Interviewer: What surface does this 89-residue minibinder cover on its target, a gammaproteobacterial protein containing the C-terminal domain of the capsular polysaccharide assembling protein CapF?

The target sequence is: MITIREFNDIGYDDRGETKSFAIKDYGQFVYLTRKKGSWCGNSYHRGINEGTRLKTFILLQGEVVVHCRHVDSSSIESIRVVAPSIIEIKPFVVHNMHMESDVMILENNSISDIQEDVIREKV

The starting binder is: QRAPTDAELDDELFVVLMAINYALEGDTIEPQEPTLTARVRRLARALKAAGNRKLFKTFARTVLMMAKNVTDPKERRVLLKLYRTILAQ

Here is the predicted structure of the unmutated complex.
Amino acid sequence: MITIREFNDIGYDDRGETKSFAIKDYGQFVYLTRKKGSWCGNSYHRGINEGTRLKTFILLQGEVVVHCRHVDSSSIESIRVVAPSIIEIKPFVVHNMHMESDVMILENNSISDIQEDVIREKV
Amino acid sequence: QRAPTDAELDDELFVVLMAINYALEGDTIEPQEPTLTARVRRLARALKAAGNRKLFKTFARTVLMMAKNVTDPKERRVLLKLYRTILAQ
């Protein structure tokens, strides 16, 4: 249902660390901050747009629990994710996130996606 | 103030539509209804004043489709009000 990928290590020096990540879609991104204890999500995608074939969140700071199920199932899985991480969600996976800390997240999004391929449904 | 460019209107369309999207995502669309209505009205008026029929149609169609894609009747009511607000301009 969900893939969690780590950033690739480049290096470390007295100033800090450098890491990389890559995603397939270079479109528009939104920058999210969310307070500890909040919830977000409760949706799924059919994967009919390039940006929704593999819905991607980049967790830049903090910690979340992702709750998910297939749209045809009542079986909920929960996955703890610690930054920095890439969260990739397959089509027809209903998902939400609980913020275990204050977080910073990048999410790919577009007008076409919210028009055509966001179905609201509680996990 | 000078009239916005088509590029600025396109950016504002993205911003306003994302504001609606994340109000839904955060389950806060009802308390945000007055603010969202004002933003929607302002953008719809600006798009109409600019004669930008393509972006106006995209705006209206996207909000209507968002209303079709929610299951909560309270959320749908707000989204349909936003849609009607766009059309009324």
């Amino acid at each position: 249902m969900i893939t969690i990928r780590e950033f690739n290590d480049i290096g470390y020096d007295d100033r800090g660390e450098t890491k990389s990540f890559a995603i397939k879609d270079y479109g528009q991104f939104v920058y999210l901050t969310r307070k500890k204890g909040s919830w977000c999500g409760n949706s799924y995608h059919r994967g009919i747009n390039e940006g929704t074939r593999l819905k991607t969140f980049i967790l830049l700071q903090g910690e979340v629990v992702v709750h998910c199920r297939h749209v045809d199932s009542s079986s909920i899985e929960s996955i703890r994710v610690v930054a920095p991480s890439i969260i990739e969600i397959k089509p027809f996976v209903v998902h939400n996130m609980h913020m275990e800390s204050d977080v910073m997240i990048l999410e790919n999004n577009s007008i076409s996606d919210i028009q055509e391929d966001v179905i609201r449904e509680k996990v | 103030q000078r009239a916005p460019t088509d590029a600025e209107l396109d950016d504002e369309l993205f911003v306003v539509l994302m504001a609606i999207n994340y109000a839904l995502e955060g389950d806060t669309i009802e308390p945000q209804e007055p603010t969202l209505t004002a933003r929607v009205r302002r953008l719809a008026r600006a798009l109409k004043a600019a004669g930008n029929r393509k972006l106006f149609k995209t705006f209206a169609r996207t909000v209507l489709m968002m209303a079709k894609n929610v299951t909560d009747p309270k959320e749908r009511r707000v989204l349909l009000k936003l849609y009607r607000t766009i059309l009324a301009q």

Designer: It covers a helical patch formed by the target's Ile111, Ile114 and Gln115, and neighbouring strands bearing Val30, Leu32, Glu107 and Asn109. The target's Arg34 and Arg120 add positive charges. The binder meets this surface mainly with its first and third helices. Every structure and outcome here is computed rather than measured.

Interviewer: How does p.Met18Leu, in the first helix, fare?

Designer: It scores far below the start, which remains the working design. The binder's Met18 rests against the target's Asn109, Ser110 and Ile114. Leucine keeps Asn109 and meets Val30, but loses Ser110 and Ile114. Methionine's long, flexible chain probably reaches where a shorter, branched one cannot.

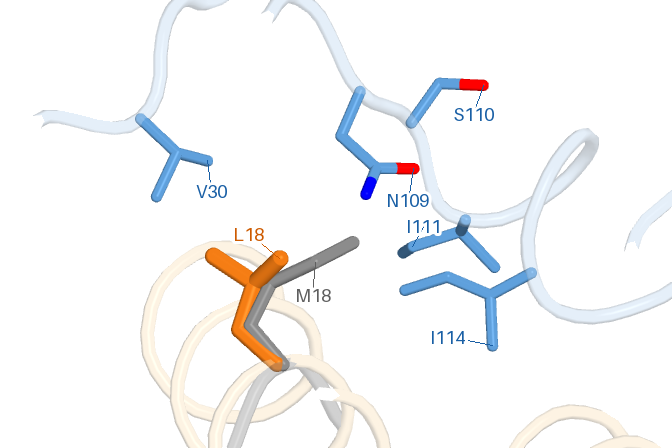
The p.Met18Leu swap, old side chain gray and new orange, with target residues including Asn109, Ser110 and Ile114 in blue. Only one of the repeated predictions is pictured each time, with dashes for its possible hydrogen bonds; the text follows the consensus of the predictions, so the two can differ.

Interviewer: What about p.Thr62Asn, in the third helix?

Designer: Predicted affinity decreases, so threonine stays. Both residues hydrogen-bond with the target's Gln115, but only threonine also leans on Ile114, perhaps through its methyl group. The binder's Asn69 also loses its hydrogen bonds to the target's backbone.

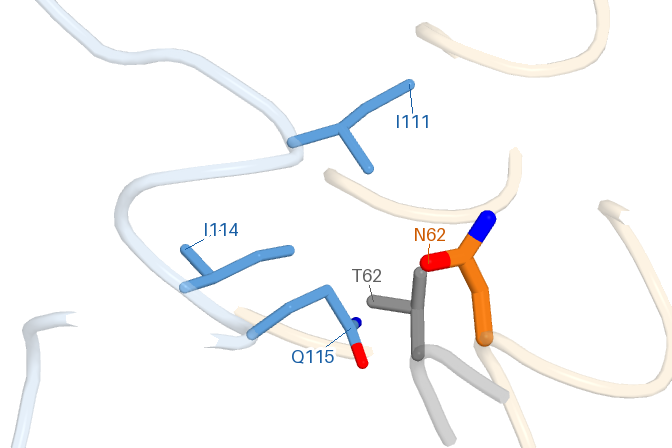
The p.Thr62Asn swap beside target Ile111, Ile114 and Gln115.

Interviewer: And p.Asp11Gln with p.Gly26Asp?

Designer: This pair ranks better and becomes the working design. Neither first-helix position has a steady contact beforehand. Now Gln11 grazes the target's Gln28, and Asp26 forms a salt bridge with its Arg34. The binder's Leu24 and Glu75 also engage the target's Arg120. Charge pairing plausibly helps, though the effects of the two swaps cannot be separated.

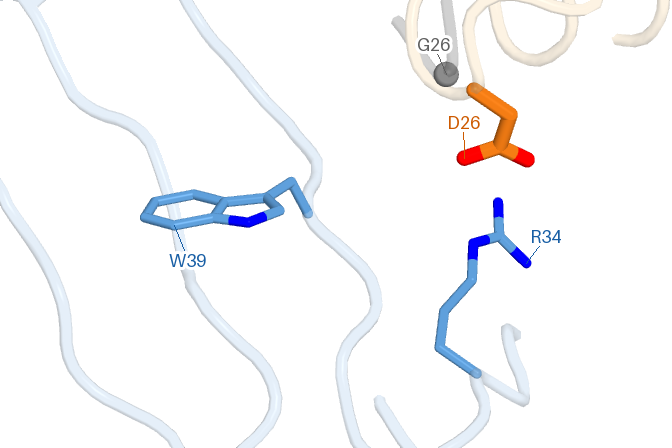
The p.Gly26Asp swap with target Arg34 and Trp39.

Interviewer: What does p.Tyr22Val do?

Designer: It is expected to reduce affinity greatly and is set aside. From the first helix, Tyr22 lies across the target's Val30, Leu32 and Glu107, hydrogen-bonding to Glu107 and Asn109. Valine only brushes Arg34. This partly greasy, partly polar patch seems to suit a ring with a hydroxyl at its tip.

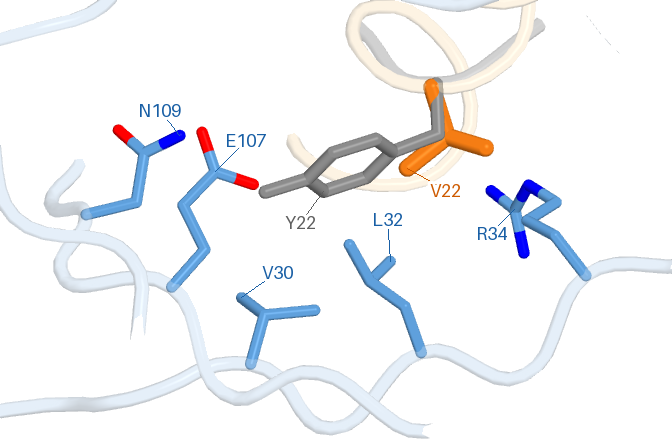
The p.Tyr22Val swap with target Val30, Leu32, Glu107 and Asn109.

Interviewer: How does p.Asn69Trp compare?

Designer: It ranks about the same, and asparagine stays. At the end of the third helix, both residues touch the target's Ile119 and share a backbone hydrogen bond with Arg120. Tryptophan adds contacts with Gln115 and Val118, but the binder's Leu24 and Glu75 lose their bonds to Arg120. The gains and losses may cancel.

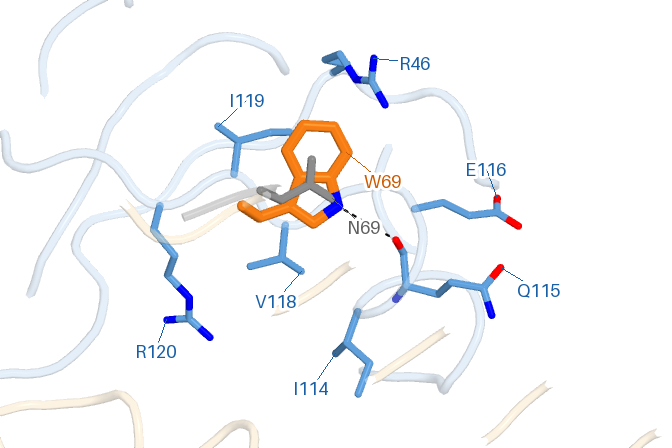
The p.Asn69Trp swap with target Gln115, Val118, Ile119 and Arg120.

Interviewer: What happens with p.Ala3Pro and p.Thr71Lys?

Designer: Predicted affinity increases, and both loop swaps are carried forward. Thr71 hydrogen-bonds to the backbone of the target's Arg120, whereas Lys71 forms a salt bridge with its Glu121. Position 3 has no lasting target contact either way. The new charge pair is a likely explanation, but proline could contribute by stiffening its loop.

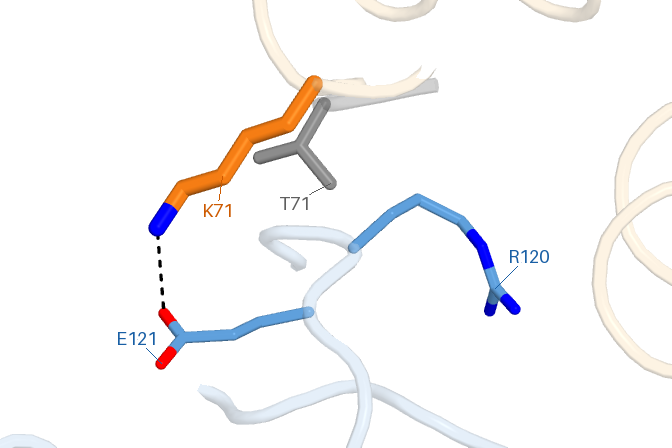
The p.Thr71Lys swap beside target Arg120 and Glu121.

Interviewer: And p.Leu24Phe together with p.Glu75His?

Designer: That design ranks far worse and is dropped. Leu24 nestles against the target's Arg120 and makes a backbone hydrogen bond with it, while phenylalanine hardly meets it. In the fourth helix, His75 loses glutamate's faint contact with that arginine. The binder's salt bridge to the target's Arg34 also shifts from Asp26 to Glu25. Poorer shape, lost negative charge or both could be responsible.

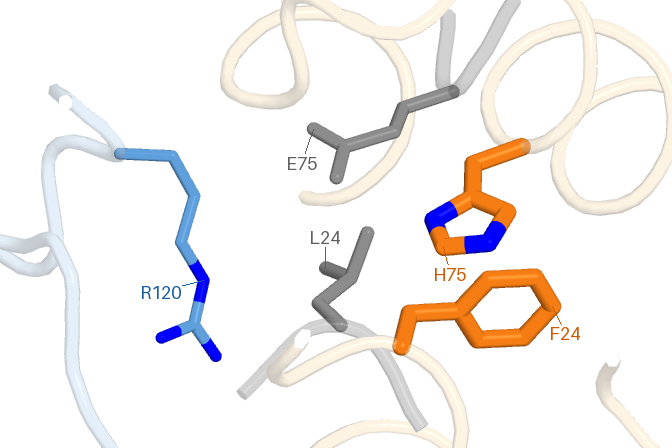
The p.Leu24Phe and p.Glu75His swaps with target Arg120.

Interviewer: Where does p.Met18Ala with p.Asn69Gln land?

Designer: Far below the working design, so neither is kept. Ala18 retains only a trace of contact with the target's Ile114, probably leaving a gap. Gln69 merely skims Val118, giving up asparagine's hydrogen bonds to the target's backbone and its contact with Ile119. Both sites lose interactions, so either could matter.

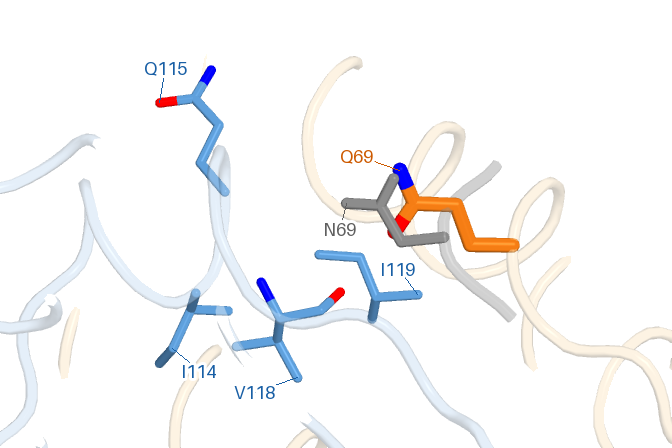
The p.Asn69Gln swap with target Gln115, Val118 and Ile119.

Interviewer: What about p.Phe14Ser plus p.Leu24Trp?

Designer: Predicted affinity decreases sharply, and the working design stands. The first helix's Phe14 covers the target's Gln28, Val30 and Ile111, whereas small, polar serine scarcely reaches Ile111. Trp24 keeps the backbone hydrogen bond to the target's Arg120 but loses leucine's packing, and the binder's Asp26 loses its salt bridge. Reduced burial at either swapped position may contribute.

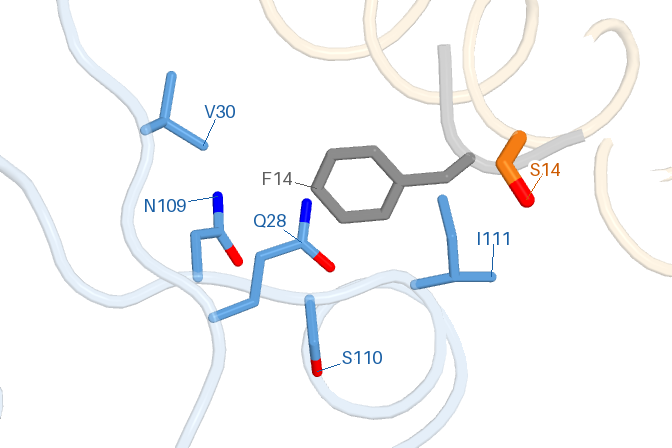
The p.Phe14Ser swap with target Gln28, Val30 and Ile111.

Interviewer: How does p.Val70Thr fare?

Designer: It is expected to enhance affinity and joins the working design. This residue, in the loop after the third helix, rests on the target's Arg120 before and after, so the contacts do not explain the gain. Threonine keeps valine's shape with a hydroxyl replacing a methyl, which may suit these polar surroundings.

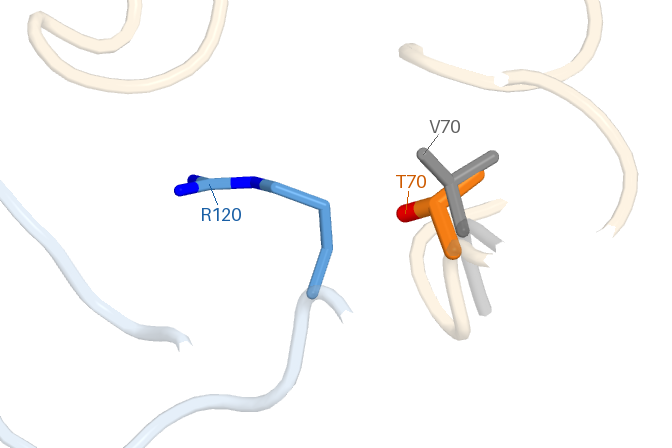
The p.Val70Thr swap beside target Arg120.

Interviewer: And p.Leu24Gly with p.Arg61Lys?

Designer: The design ranks worse, and neither swap stays. Gly24 has only a glancing contact with the target's Arg120, while Lys61, in the third helix, meets the target's Gln115 more fully than arginine does. The binder's Asn21 and Glu25 gain polar contacts, apparently without compensating. Glycine may also loosen the first helix.

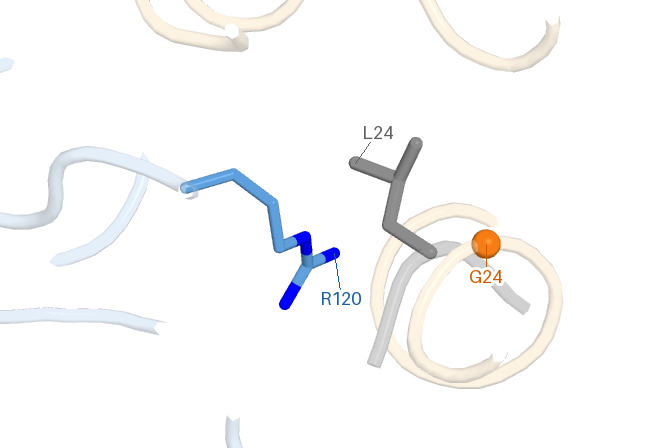
The p.Leu24Gly swap beside target Arg120.

Interviewer: What do p.Met18Thr and p.Met66Trp do together?

Designer: They score far below the working design, which keeps both methionines. Thr18 only grazes the target's Val30 and Ile114, losing Asn109 and Ser110. In the third helix, Trp66 lies on Ile114 as methionine does. Meanwhile, the binder's Tyr22 loses its hydrogen bond to Asn109, and Asn69 lets go of the target's Ile119 and Arg120. Short reach at 18 again fits, though tryptophan's bulk could also disturb the interface.

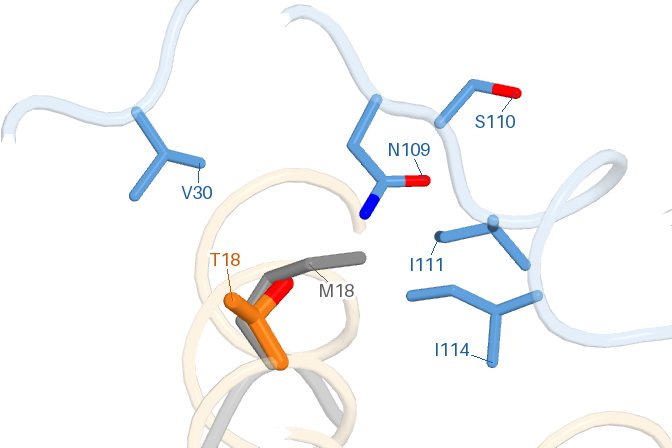
The p.Met18Thr swap with target Val30, Asn109, Ser110 and Ile114.

Interviewer: How about p.Leu24Asp and p.Thr62Leu?

Designer: The pair is expected to reduce affinity greatly and is left out. Despite its opposite charge, Asp24 makes no steady contact with the target's Arg120. Leu62 touches the target's Ile111 and Gln115 but loses Ile114 and the Gln115 hydrogen bond. A complementary charge presumably helps only when the geometry lets it pair.

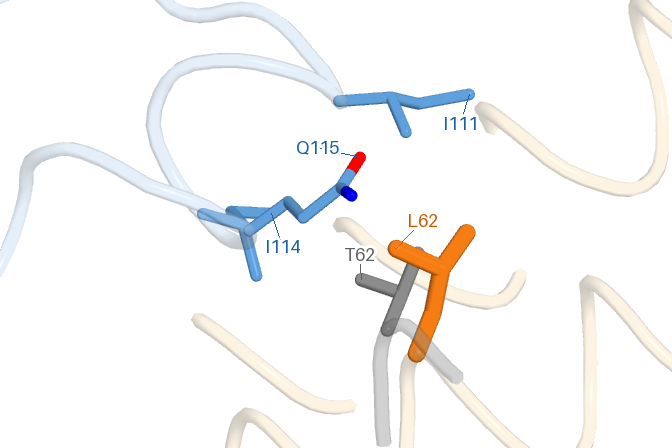
The p.Thr62Leu swap with target Ile111, Ile114 and Gln115.

Interviewer: What comes of p.Asn21Lys with p.Arg61Phe?

Designer: Predicted affinity is essentially unchanged, so the pair is not adopted. In the first helix, Asn21 touches the target's Ile114. Lysine instead forms a salt bridge with Glu107 and a hydrogen bond with Asn109, but approaches the target's like-charged Lys55. Phe61 settles against the target's Gln115. Repulsion, along with some packing lost by the binder's Phe14 and Met18, may offset these additions.

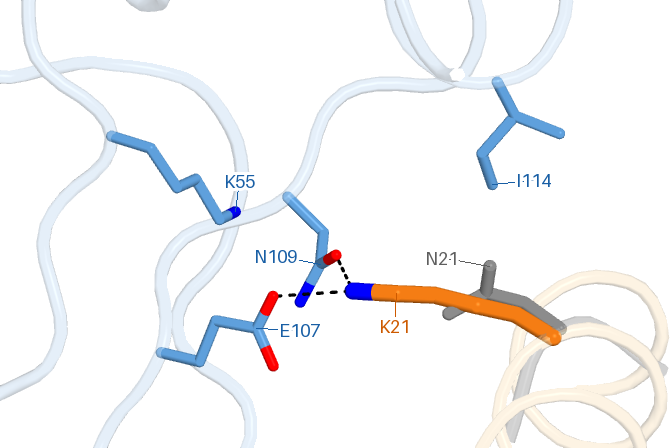
The p.Asn21Lys swap with target Lys55, Glu107, Asn109 and Ile114.

Interviewer: And p.Thr70Ile?

Designer: It ranks far worse, so threonine remains. Isoleucine still lies against the target's Arg120, but the binder's Glu75 loses its salt bridge to that arginine, while Asn69 gains a hydrogen bond to the target's Val118 backbone. These shifts hardly explain so large a drop. Perhaps a bigger, greasier side chain fits poorly here.

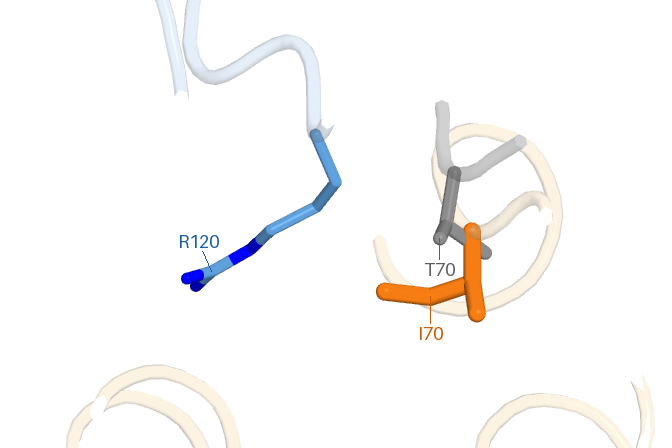
The p.Thr70Ile swap beside target Arg120.

Interviewer: How does p.Tyr22Ile with p.Thr58Asn compare?

Designer: It scores far below the working design and is discarded. Ile22 just brushes the target's Arg34 and Glu107, without tyrosine's packing or hydrogen bonds. In the third helix, Asn58 turns a faint contact with the target's Gln115 into a hydrogen bond. The valine result suggests that losing tyrosine matters, although Asn58's own effect is unknown.

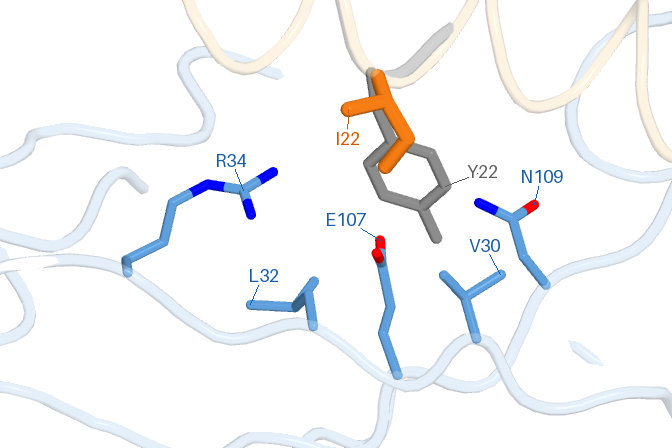
The p.Tyr22Ile swap with target Val30, Leu32, Arg34 and Glu107.

Interviewer: What about p.Glu25Asn and p.Lys71Asn?

Designer: They rank about level with the working design, which stays as it is. In the first helix, Asn25 keeps the backbone hydrogen bond to the target's Gly41 and removes a negative charge near its Glu107. Asn71 loses the salt bridge to the target's Glu121 and the backbone bond to Arg120. Relieved repulsion may balance lost attraction.

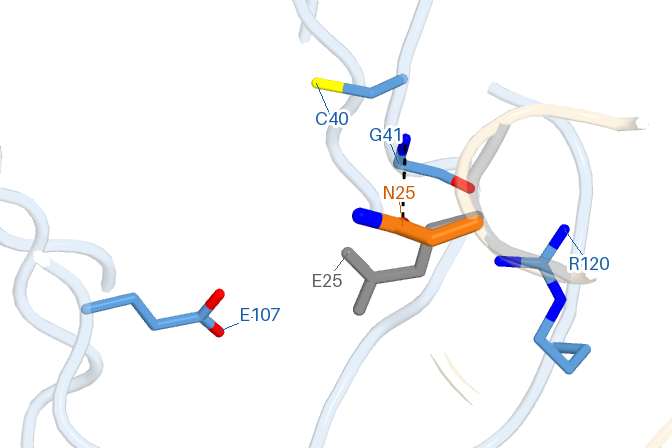
The p.Glu25Asn swap with target Cys40, Gly41 and Glu107.

Interviewer: What does p.Tyr22Gln do?

Designer: Predicted affinity decreases, and tyrosine is retained. Glutamine hydrogen-bonds to the target's Arg34 but abandons Val30, Leu32, Glu107 and Asn109, and the binder's Lys71 loses its salt bridge. The new bond may explain why the penalty is milder than with valine.

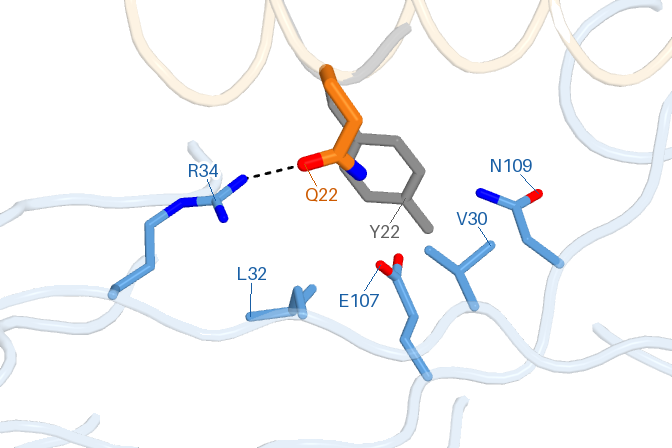
The p.Tyr22Gln swap with target Leu32, Arg34, Glu107 and Asn109.

Interviewer: Which design ranks best overall?

Designer: The one carrying p.Ala3Pro, p.Asp11Gln, p.Gly26Asp, p.Val70Thr and p.Thr71Lys. It scores far above the start, and its interface is predicted with confidence.

Its sequence is: QRPPTDAELDQELFVVLMAINYALEDDTIEPQEPTLTARVRRLARALKAAGNRKLFKTFARTVLMMAKNTKDPKERRVLLKLYRTILAQ

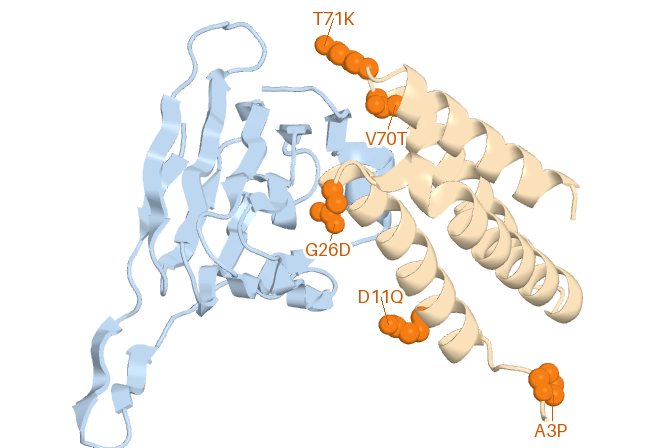
The whole final complex, target pale blue and binder pale orange, with side chains that differ from the start as orange spheres.

Interviewer: So what does this target want from a binder?

Designer: At the centre, the predictions favor a long, flexible methionine at binder position 18, reaching the target's Ser110 and Ile114, and tyrosine at 22, combining packing with hydrogen bonds. Threonine suits 62, where it meets both Ile114 and Gln115. They also favor keeping the binder's Phe14 over the target's Ile111 and Leu24 against Arg120, though that evidence comes from paired swaps.

Around the edge, they favor small, polar threonine at 70, and designs in which the binder's Asp26, Lys71 and Glu75 pair with the target's Arg34, Glu121 and Arg120, respectively. Positions 21, 25, 61, 69 and 71 tolerate certain swaps without a net gain. The predictions argue against shortening 18, removing the ring at 14 or 22, replacing Leu24 with an aromatic residue, glycine or aspartate, and putting isoleucine at 70.